Reading a nanobody interface one design at a time

The target is an acylamino-acid-releasing enzyme-like N-terminal domain-containing protein from Saccharolobus solfataricus: MEYSELIKLLEETVRIPFYAILGKLKNNLIYLATSEGEISIYALIGGKNVKLTKSPIAISTRPKSSLDFIPFARDVEKGKEIHAIHIANLKGEEFQIESPRVRISSLTYDDKRIVFTGSSQNETSLYVIENGKLSKLTTIPPFSFVFHQIISLERYCVSSFKRELI

The starting binder is a nanobody: QVQLQESGGGLVQAGGSLRLSCAASGSDISSYSAGWYRQAPGKQRELVAAIFSGGLIAYANSVKGRFTISRDNAANTVYLQMNSLKPEDTAVYYCNVTKISDDGELEDYWGQGTQVTVSS

Backbone model:
């Protein structure tokens, strides 16, 4: 089912306000919407709106259309902008998979790993979760972020005022 | 149609190890997301470990560093290696495989479960 058909189906079936279409997982449209004033990730599956995450989320990413899961970040402590990484599946289940205790500014993923930018008091770093393990790849300049659309099989794109990883 | 059979459960002393196996028959499961869930008496079923389609691996925080999920696609089998077992790990462990078709149809198969009991 093409995006235009999925968007039309969403417009016909959504009973709550939605903020943004993120993309799709397989042929299931993935979007941000509110529930009781808090933002969550939703999917349109078999003509039904399925809430994929508890509310609220802090940081979303663009889903990869060939996959059936999406990572996201949520505040660990309200108002402190210290985040944990979660994964949601198309069954509407979510799992916290890492709590790196950093301020996450961007994340992206592929079929094997999640890559994100995280800041502590005195540094910003690029992190990877691969094979169930969290690793720090390198320290990176402040204001760096990871592009969703540029991740390839073997490389990550980091955009910053001074680019050193591409 | 997929049928799943767990094995490898049993009674073990705290600090010990077990390896659970989940053999699939009926269809090849290499393209499915696979997971191990557990349910202790009086509690809700919880995810323990998953291999998502393509190979991304996730663990519940309570088992990280102690449990390892893997799969052998040639044997059509999913494994859970459980090390440093604690009494709190006592539960029935269920294997699950899941695939969402391009139409949004859920293929979701469960095993019957295998009991793991960890004595102190």
């Amino acid at each position: 089912m093409e995006y235009s058909e999925l968007i039309k189906l969403l417009e016909e079936t959504v009973r709550i306000p939605f903020y943004a279409i993120l993309g799709k997982l397989k042929n299931n449209l993935i979007y941000l919407a509110t529930s009781e004033g808090e933002i969550s990730i939703y999917a349109l599956i078999g003509g039904k709106n399925v809430k994929l995450t508890k509310s609220p989320i802090a940081i979303s990413t663009r889903p990869k259309s060939s996959l059936d899961f999406i990572p996201f970040a949520r505040d660990v402590e309200k108002g402190k902008e210290i985040h944990a990484i979660h994964i949601a599946n198309l069954k509407g289940e979510e799992f916290q998979i890492e709590s790196p205790r950093v301020r996450i500014s961007s994340l992206t993923y592929d079929d094997k790993r999640i890559v994100f930018t995280g800041s502590s008091q005195n540094e910003t770093s690029l992190y990877v979760i691969e094979n169930g393990k969290l690793s720090k790849l390198t320290t990176i300049p402040p204001f760096s972020f990871v592009f969703h659309q540029i991740i390839s099989l073997e490389r990550y794109c980091v955009s910053s005022f001074k680019r050193e990883l591409i | 149609q997929v049928q799943l059979q767990e094995s490898g459960g049993g009674l073990v002393q705290a600090g010990g190890s077990l390896r659970l196996s989940c053999a699939a028959s009926g269809s090849d499961i290499s393209s499915y997301s696979a997971g191990w869930y557990r349910q202790a008496p009086g509690k809700q079923r919880e995810l323990v470990a998953a291999i998502f389609s393509g190979g991304l691996i996730a663990y519940a925080n309570s088992v990280k560093g102690r449990f390892t999920i893997s799969r052998d696609n040639a044997a059509n089998t999913v494994y859970l290696q459980m090390n440093s077992l604690k009494p709190e790990d006592t539960a029935v462990y269920y294997c699950n495989v899941t695939k969402i078709s391009d139409d949004g149809e859920l293929e979701d198969y469960w095993g019957q479960g295998t009991q793991v009991t960890v004595s102190s």

Residues are numbered sequentially along each chain, not by an antibody scheme. The binder's CDR2 covers a patch of target strands and loops that includes Phe69, Ile87, Phe95 and the stretch from Asp111 to Ile114, while CDR3 lies by the target's Asn27, Leu90 and Lys91. Every structure and binding verdict here comes from computation, not experiment. Each design mutates the template, meaning the best binder so far, and is compared with it.

With phenylalanine in place of Leu56, is the binder predicted to bind less well than the starting template? No, it binds better in the prediction. This CDR2 leucine rests against the target's Phe69, Lys112, Arg113 and Ile114 and shares a backbone hydrogen bond with Asp111. Phenylalanine keeps all of these and reaches target Ile97 too. The larger ring probably fills this partly greasy hollow more completely, outweighing contacts lost by binder Ala58 and Asp102. This design becomes the template.

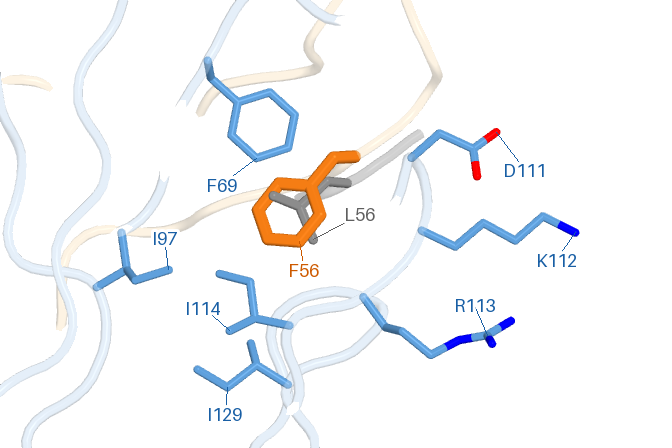
Phenylalanine (orange) replaces Leu56 (gray) among target residues (blue) including Phe69, Ile97 and Ile114. Each close-up shows one of several predicted models, with close polar atoms joined by dashes; the text goes by what most predictions agree on, which may be fewer bonds.

Is a design with glutamate in place of Phe56 and threonine in place of Asp103 worth pursuing? No, its predicted binding is far worse. The model cannot place this binder reliably, so there are no new contacts to read. Asp103, in CDR3, only grazes target Gly46 in the template, whereas Phe56 has many partners. Putting a charge into that hollow is the likelier cause, though the mutations are not separated.

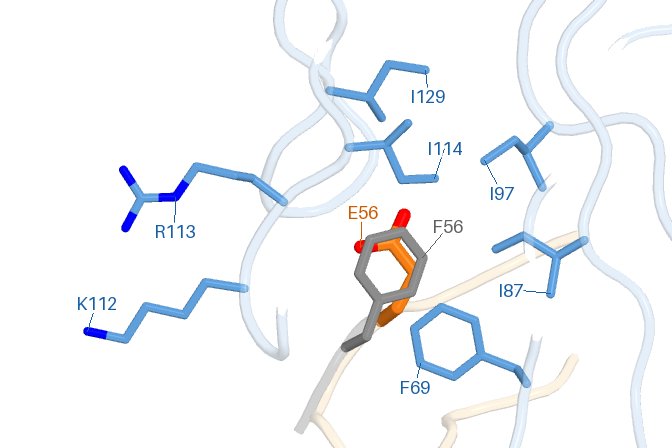
Glutamate in place of Phe56, with target Phe69, Ile87, Ile97 and Ile114.

Are arginine in place of Gly54 and leucine in place of Ile57 likely to strengthen binding? No, the pair is predicted to be neutral. Within CDR2, glycine just brushes target Asp111, while arginine lies against both Asp111 and Leu67, without forming a salt bridge. Position 57 stays in faint contact around target Gly132. These seem to be peripheral positions where extra contact earns little, and the template stands.

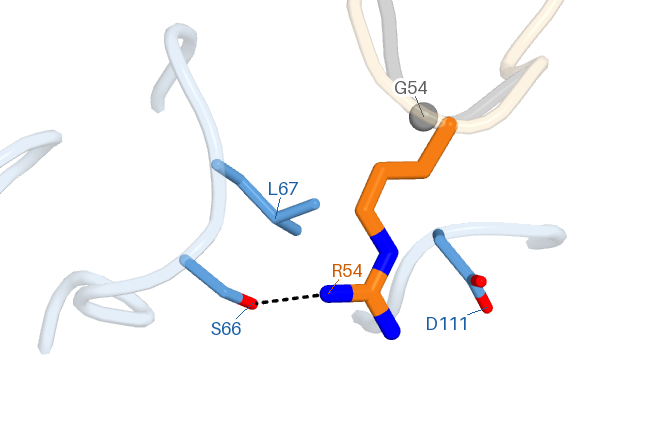
Arginine in place of Gly54, with target Ser66, Leu67 and Asp111.

With alanine in place of Gly54, would predicted binding suffer? No, it would hold steady. The added methyl group only skims target Leu67 and Asp111, and binder Ser53 gains a hydrogen bond to target Asp68. The loop apparently does not depend on glycine's flexibility here.

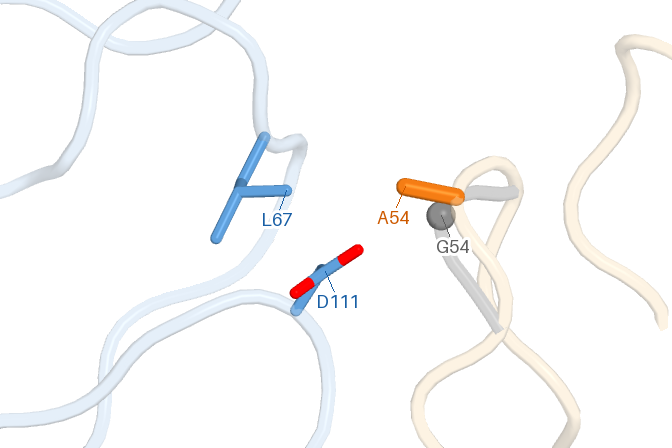
Alanine in place of Gly54, with target Leu67 and Asp111.

Does leucine in place of Ala58 give weaker modelled binding than the template? No, the two are about level. The CDR2 alanine hardly reaches target Ile87 and Ile97, whereas leucine settles against Phe95 and Ile97. That is a sensible hydrophobic match, but binder Lys64 loses its hydrogen bond to the target's Ile97 backbone, and the changes may cancel.

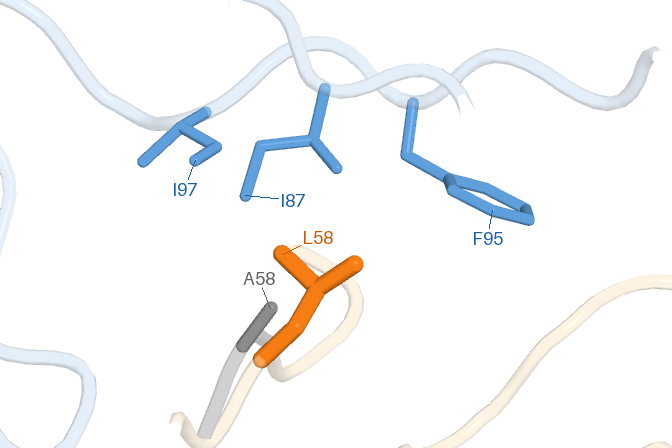
Leucine in place of Ala58, with target Ile87, Phe95 and Ile97.

Is valine in place of Leu106 worth pursuing? Not for predicted binding, which is essentially unchanged. The CDR3 leucine leans on target Lys91, and the shorter valine has no lasting contact. Meanwhile binder Asp102 regains a backbone hydrogen bond to target Asn27. The leucine's contact looks dispensable, but the template keeps it.

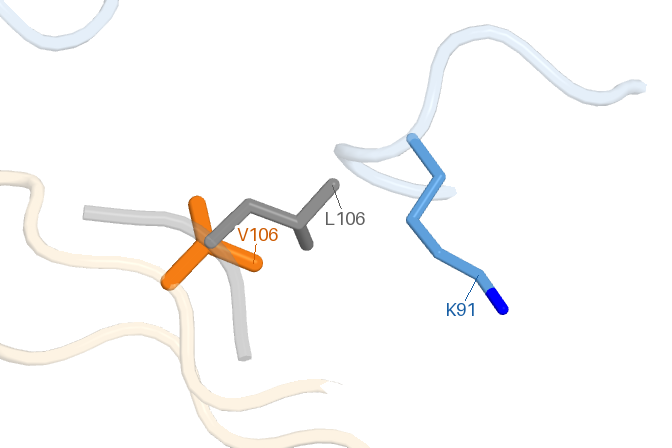
Valine in place of Leu106, with target Lys91.

Is aspartate in place of Ser101 likely to strengthen binding? No, the model suggests it is neutral. Neither side chain at this CDR3 position holds a contact with the target, so the new charge presumably sits in water with little to attract or repel.

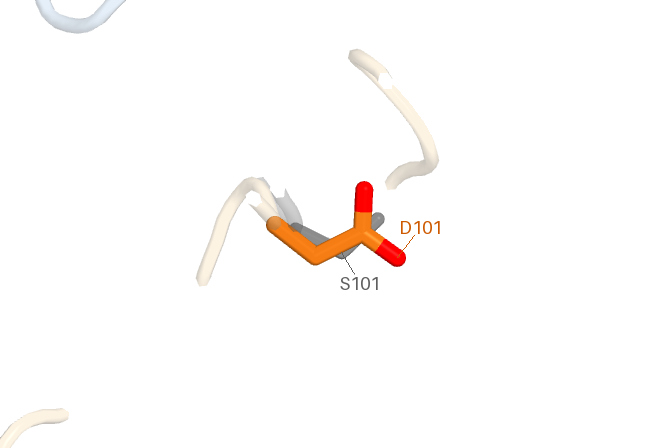
Aspartate in place of Ser101, with no target residue near enough to draw.

With histidines in place of both Gly54 and Gly104, would binding be expected to suffer? No, it would stay much the same. Both glycines meet the target only lightly. His54 lies against target Leu67 and hydrogen-bonds to the Ser66 backbone, while His104, in CDR3, lies against Asn27 and hydrogen-bonds to Asn28. Such bonds may merely replace bonds to water, which would explain why the template is not displaced.

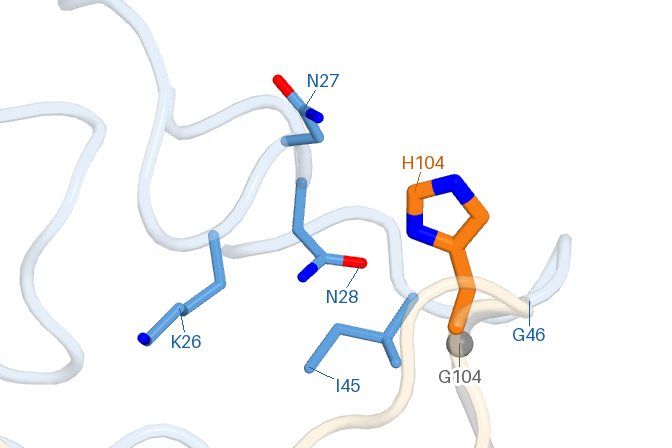
Histidine in place of Gly104, with target Asn27, Asn28 and Gly46.

Does a design with asparagine in place of Ser53 and serine in place of Tyr59 bind less well than the template in the model? No, it binds better. Ser53 only grazes target Lys26 and Asp68, but the longer asparagine rests on Asp68 and hydrogen-bonds to the backbone of Ser66 and Asp68, a natural role for an amide. At CDR2's other end, tyrosine's contact with target Gly132 gives way to serine's faint one with Phe95.

Binder Ala50, Phe52 and Phe56 also gain contacts, with target Phe95, Asn89 and Ile87 respectively, suggesting that CDR2 seats more snugly. This comparison cannot divide the credit, and both mutations enter the template.

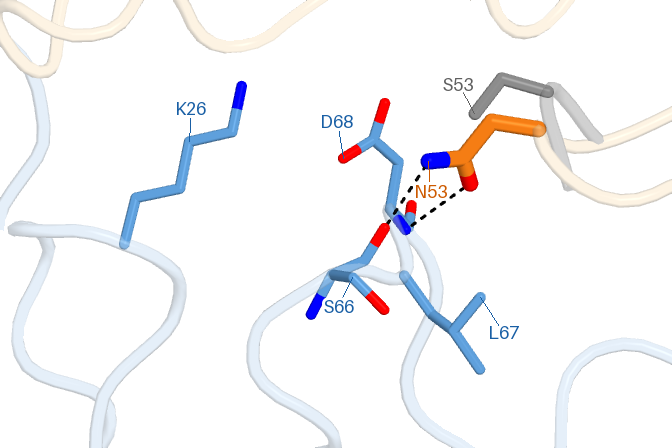
Asparagine in place of Ser53, with target Lys26, Ser66, Leu67 and Asp68.

Is a design with valine in place of Ala50 and proline in place of Asp102 worth pursuing? No, it is predicted to bind worse. Valine meets target Phe95 just as alanine does, and the CDR3 proline makes a backbone hydrogen bond to target Asn27, which aspartate only brushes. However, binder Asn53 loses its hold on target Ser66 and Asp68. Either a bulkier side chain under CDR2 or a stiffer CDR3 could be shifting the fit.

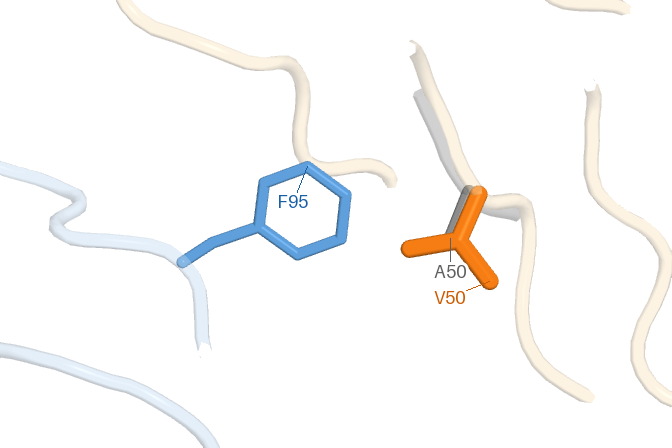
Valine in place of Ala50, with target Phe95.

Are alanine in place of Asn53 and arginine in place of Phe56 likely to strengthen binding? No, they are predicted to weaken it. Alanine cannot make asparagine's side-chain hydrogen bonds and scarcely reaches target Asp68. Arginine still touches target Phe69 and Ile114 and bonds to the Lys112 backbone, but gives up Ile87, Arg113 and the backbone bond with Asp111. A flexible, charged chain seems a poor substitute for the ring, though either mutation could contribute.

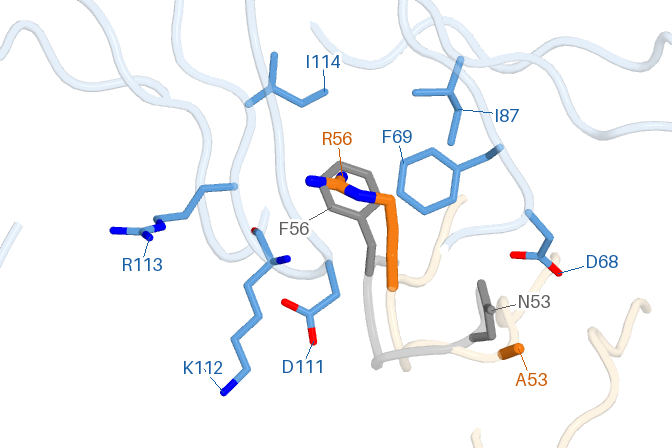
Arginine in place of Phe56 and alanine in place of Asn53, with target Asp68, Phe69, Asp111 and Ile114.

With tyrosine back in place of Ser59, would modelled binding suffer? Yes, it would. Tyrosine recovers its contact with target Gly132, but binder Ala50, Phe52 and Asn53 no longer rest against target Phe95, Asn89 and Asp68 respectively, although other contacts appear. This lone reversal shows that serine contributes when Asn53 is present. Since it hardly touches the target itself, its small size probably lets the rest of CDR2 settle. Serine stays.

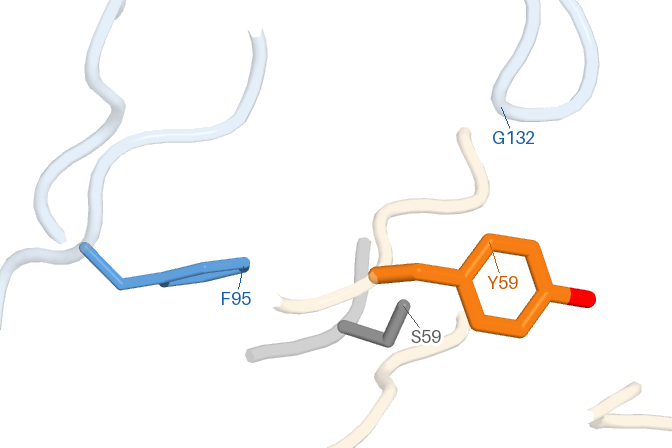
Tyrosine in place of Ser59, with target Phe95 and Gly132.

Is a design with threonine in place of Ser101 and leucine in place of Asp108 predicted to bind less well than the template? Yes, less well. Position 101 remains clear of the target. Asp108, in CDR3, forms a salt bridge with target Lys91, which uncharged leucine cannot replace. Binder Asn53 and Ile100 also shed contacts. Because aspartate at 101 made no difference earlier, the broken salt bridge is the likelier explanation.

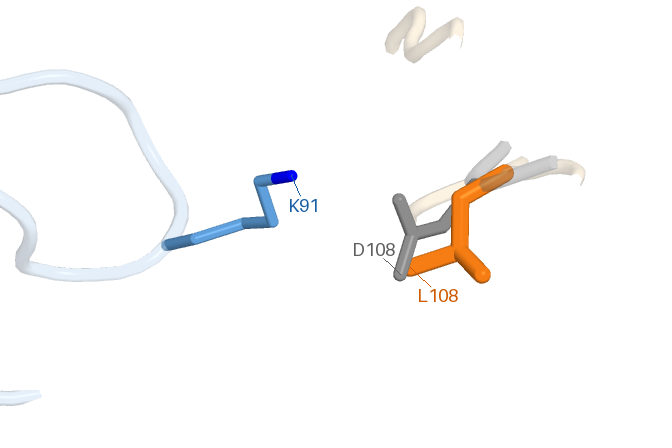
Leucine in place of Asp108, with target Lys91.

Is a design with glutamate in place of Phe56 and asparagine in place of Gly104 worth pursuing? No, computed binding is far worse. Of phenylalanine's many target partners, glutamate retains only Phe69, and the backbone bond with Asp111 is gone. Asn104 keeps glycine's backbone bond with target Gly46 and trades one with Asn28 for contact with Asn27. Both designs carrying Glu56 fall sharply, which points to the cost of putting a carboxylate in a hydrophobic hollow, though it is never tested alone.

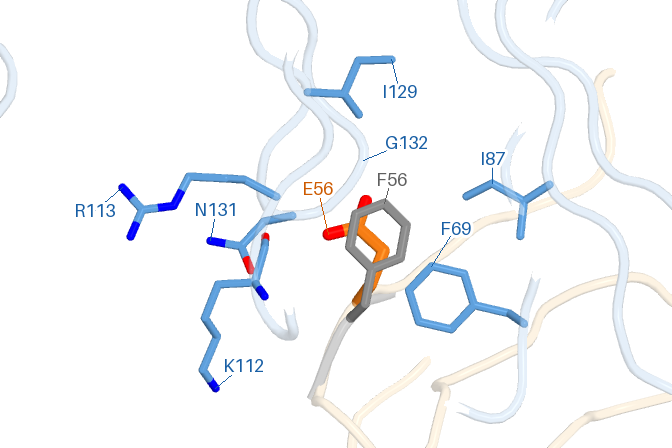
Glutamate in place of Phe56, with target Phe69, Ile87, Lys112 and Arg113.

Is tryptophan in place of Phe52 likely to strengthen binding? No, the prediction is that it weakens it. The larger CDR2 ring keeps target Phe69, Ile87 and Phe95 but loses Asn89. Binder Ala50 also leaves Phe95, and Asn53 lets go of target Asp68. Tryptophan appears to crowd its neighbours out of position, and new contacts between framework Asn61 and target Gln96 do not compensate.

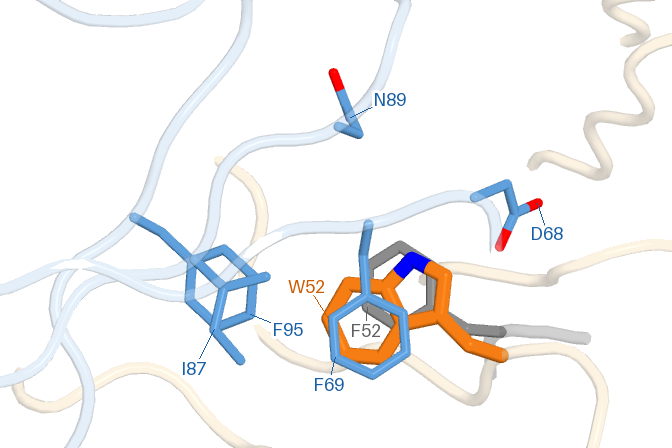
Tryptophan in place of Phe52, with target Phe69, Ile87, Asn89 and Phe95.

With phenylalanine in place of Asn53 and leucine in place of Ile100, would predicted binding suffer? No, it would hold steady. Phe53 only skims target Ser66 to Asp68, without asparagine's hydrogen bonds. In CDR3, leucine keeps isoleucine's contact with target Leu90 and backbone bond to Lys26, while swapping packing against Lys26 and Ile45 for Leu25 and Asn28. Either that repacking offsets the loss, or Asn53's bonds matter less than they appear to. The template is unchanged.

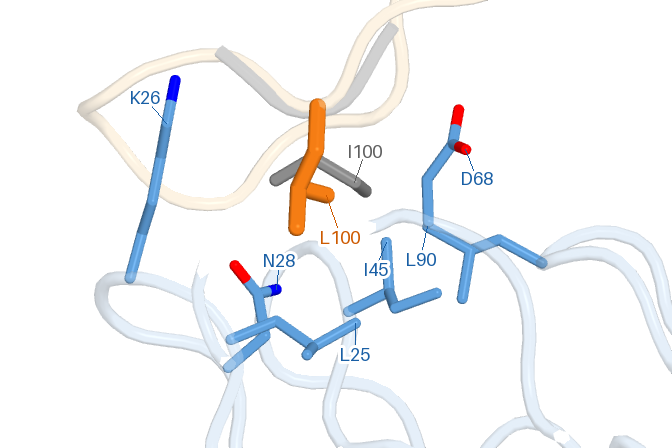
Leucine in place of Ile100, with target Leu25, Lys26, Asn28 and Leu90.

The best design overall carries Asn53, Phe56 and Ser59, and is predicted to bind far better than the start, with a confidently modelled interface: QVQLQESGGGLVQAGGSLRLSCAASGSDISSYSAGWYRQAPGKQRELVAAIFNGGFIASANSVKGRFTISRDNAANTVYLQMNSLKPEDTAVYYCNVTKISDDGELEDYWGQGTQVTVSS

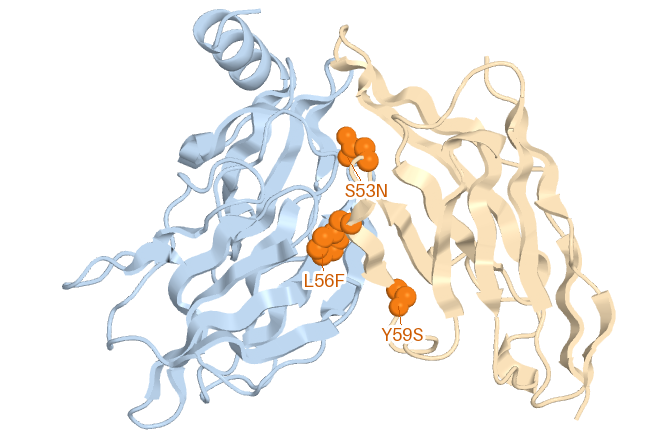
The final complex, with the target pale blue, the binder pale orange and the side chains that differ from the start as orange spheres.

For this target, the predictions favor a CDR2 built around two phenylalanines. Binder Phe56 fills the hollow by target Phe69, Ile87 and Ile114, and Phe52 covers Phe69, Ile87 and Phe95. They favor a small residue, serine, at binder position 59, and keeping alanine at 50 is the cautious choice. Asparagine at 53 suits the backbone of the target's Ser66 to Asp68 loop, though it may be replaceable.

In CDR3, the predictions favor an acid at 108 to pair with target Lys91, which binder Tyr37 and Asn96 also hydrogen-bond, and an aliphatic residue at 100 against target Leu90. Binder positions 54, 57, 58, 101 and 106 tolerate the mutations tried but offer no computed gain. The models argue against charge at 56, especially glutamate, against tryptophan at 52 or tyrosine at 59, and against giving up the salt bridge to target Lys91.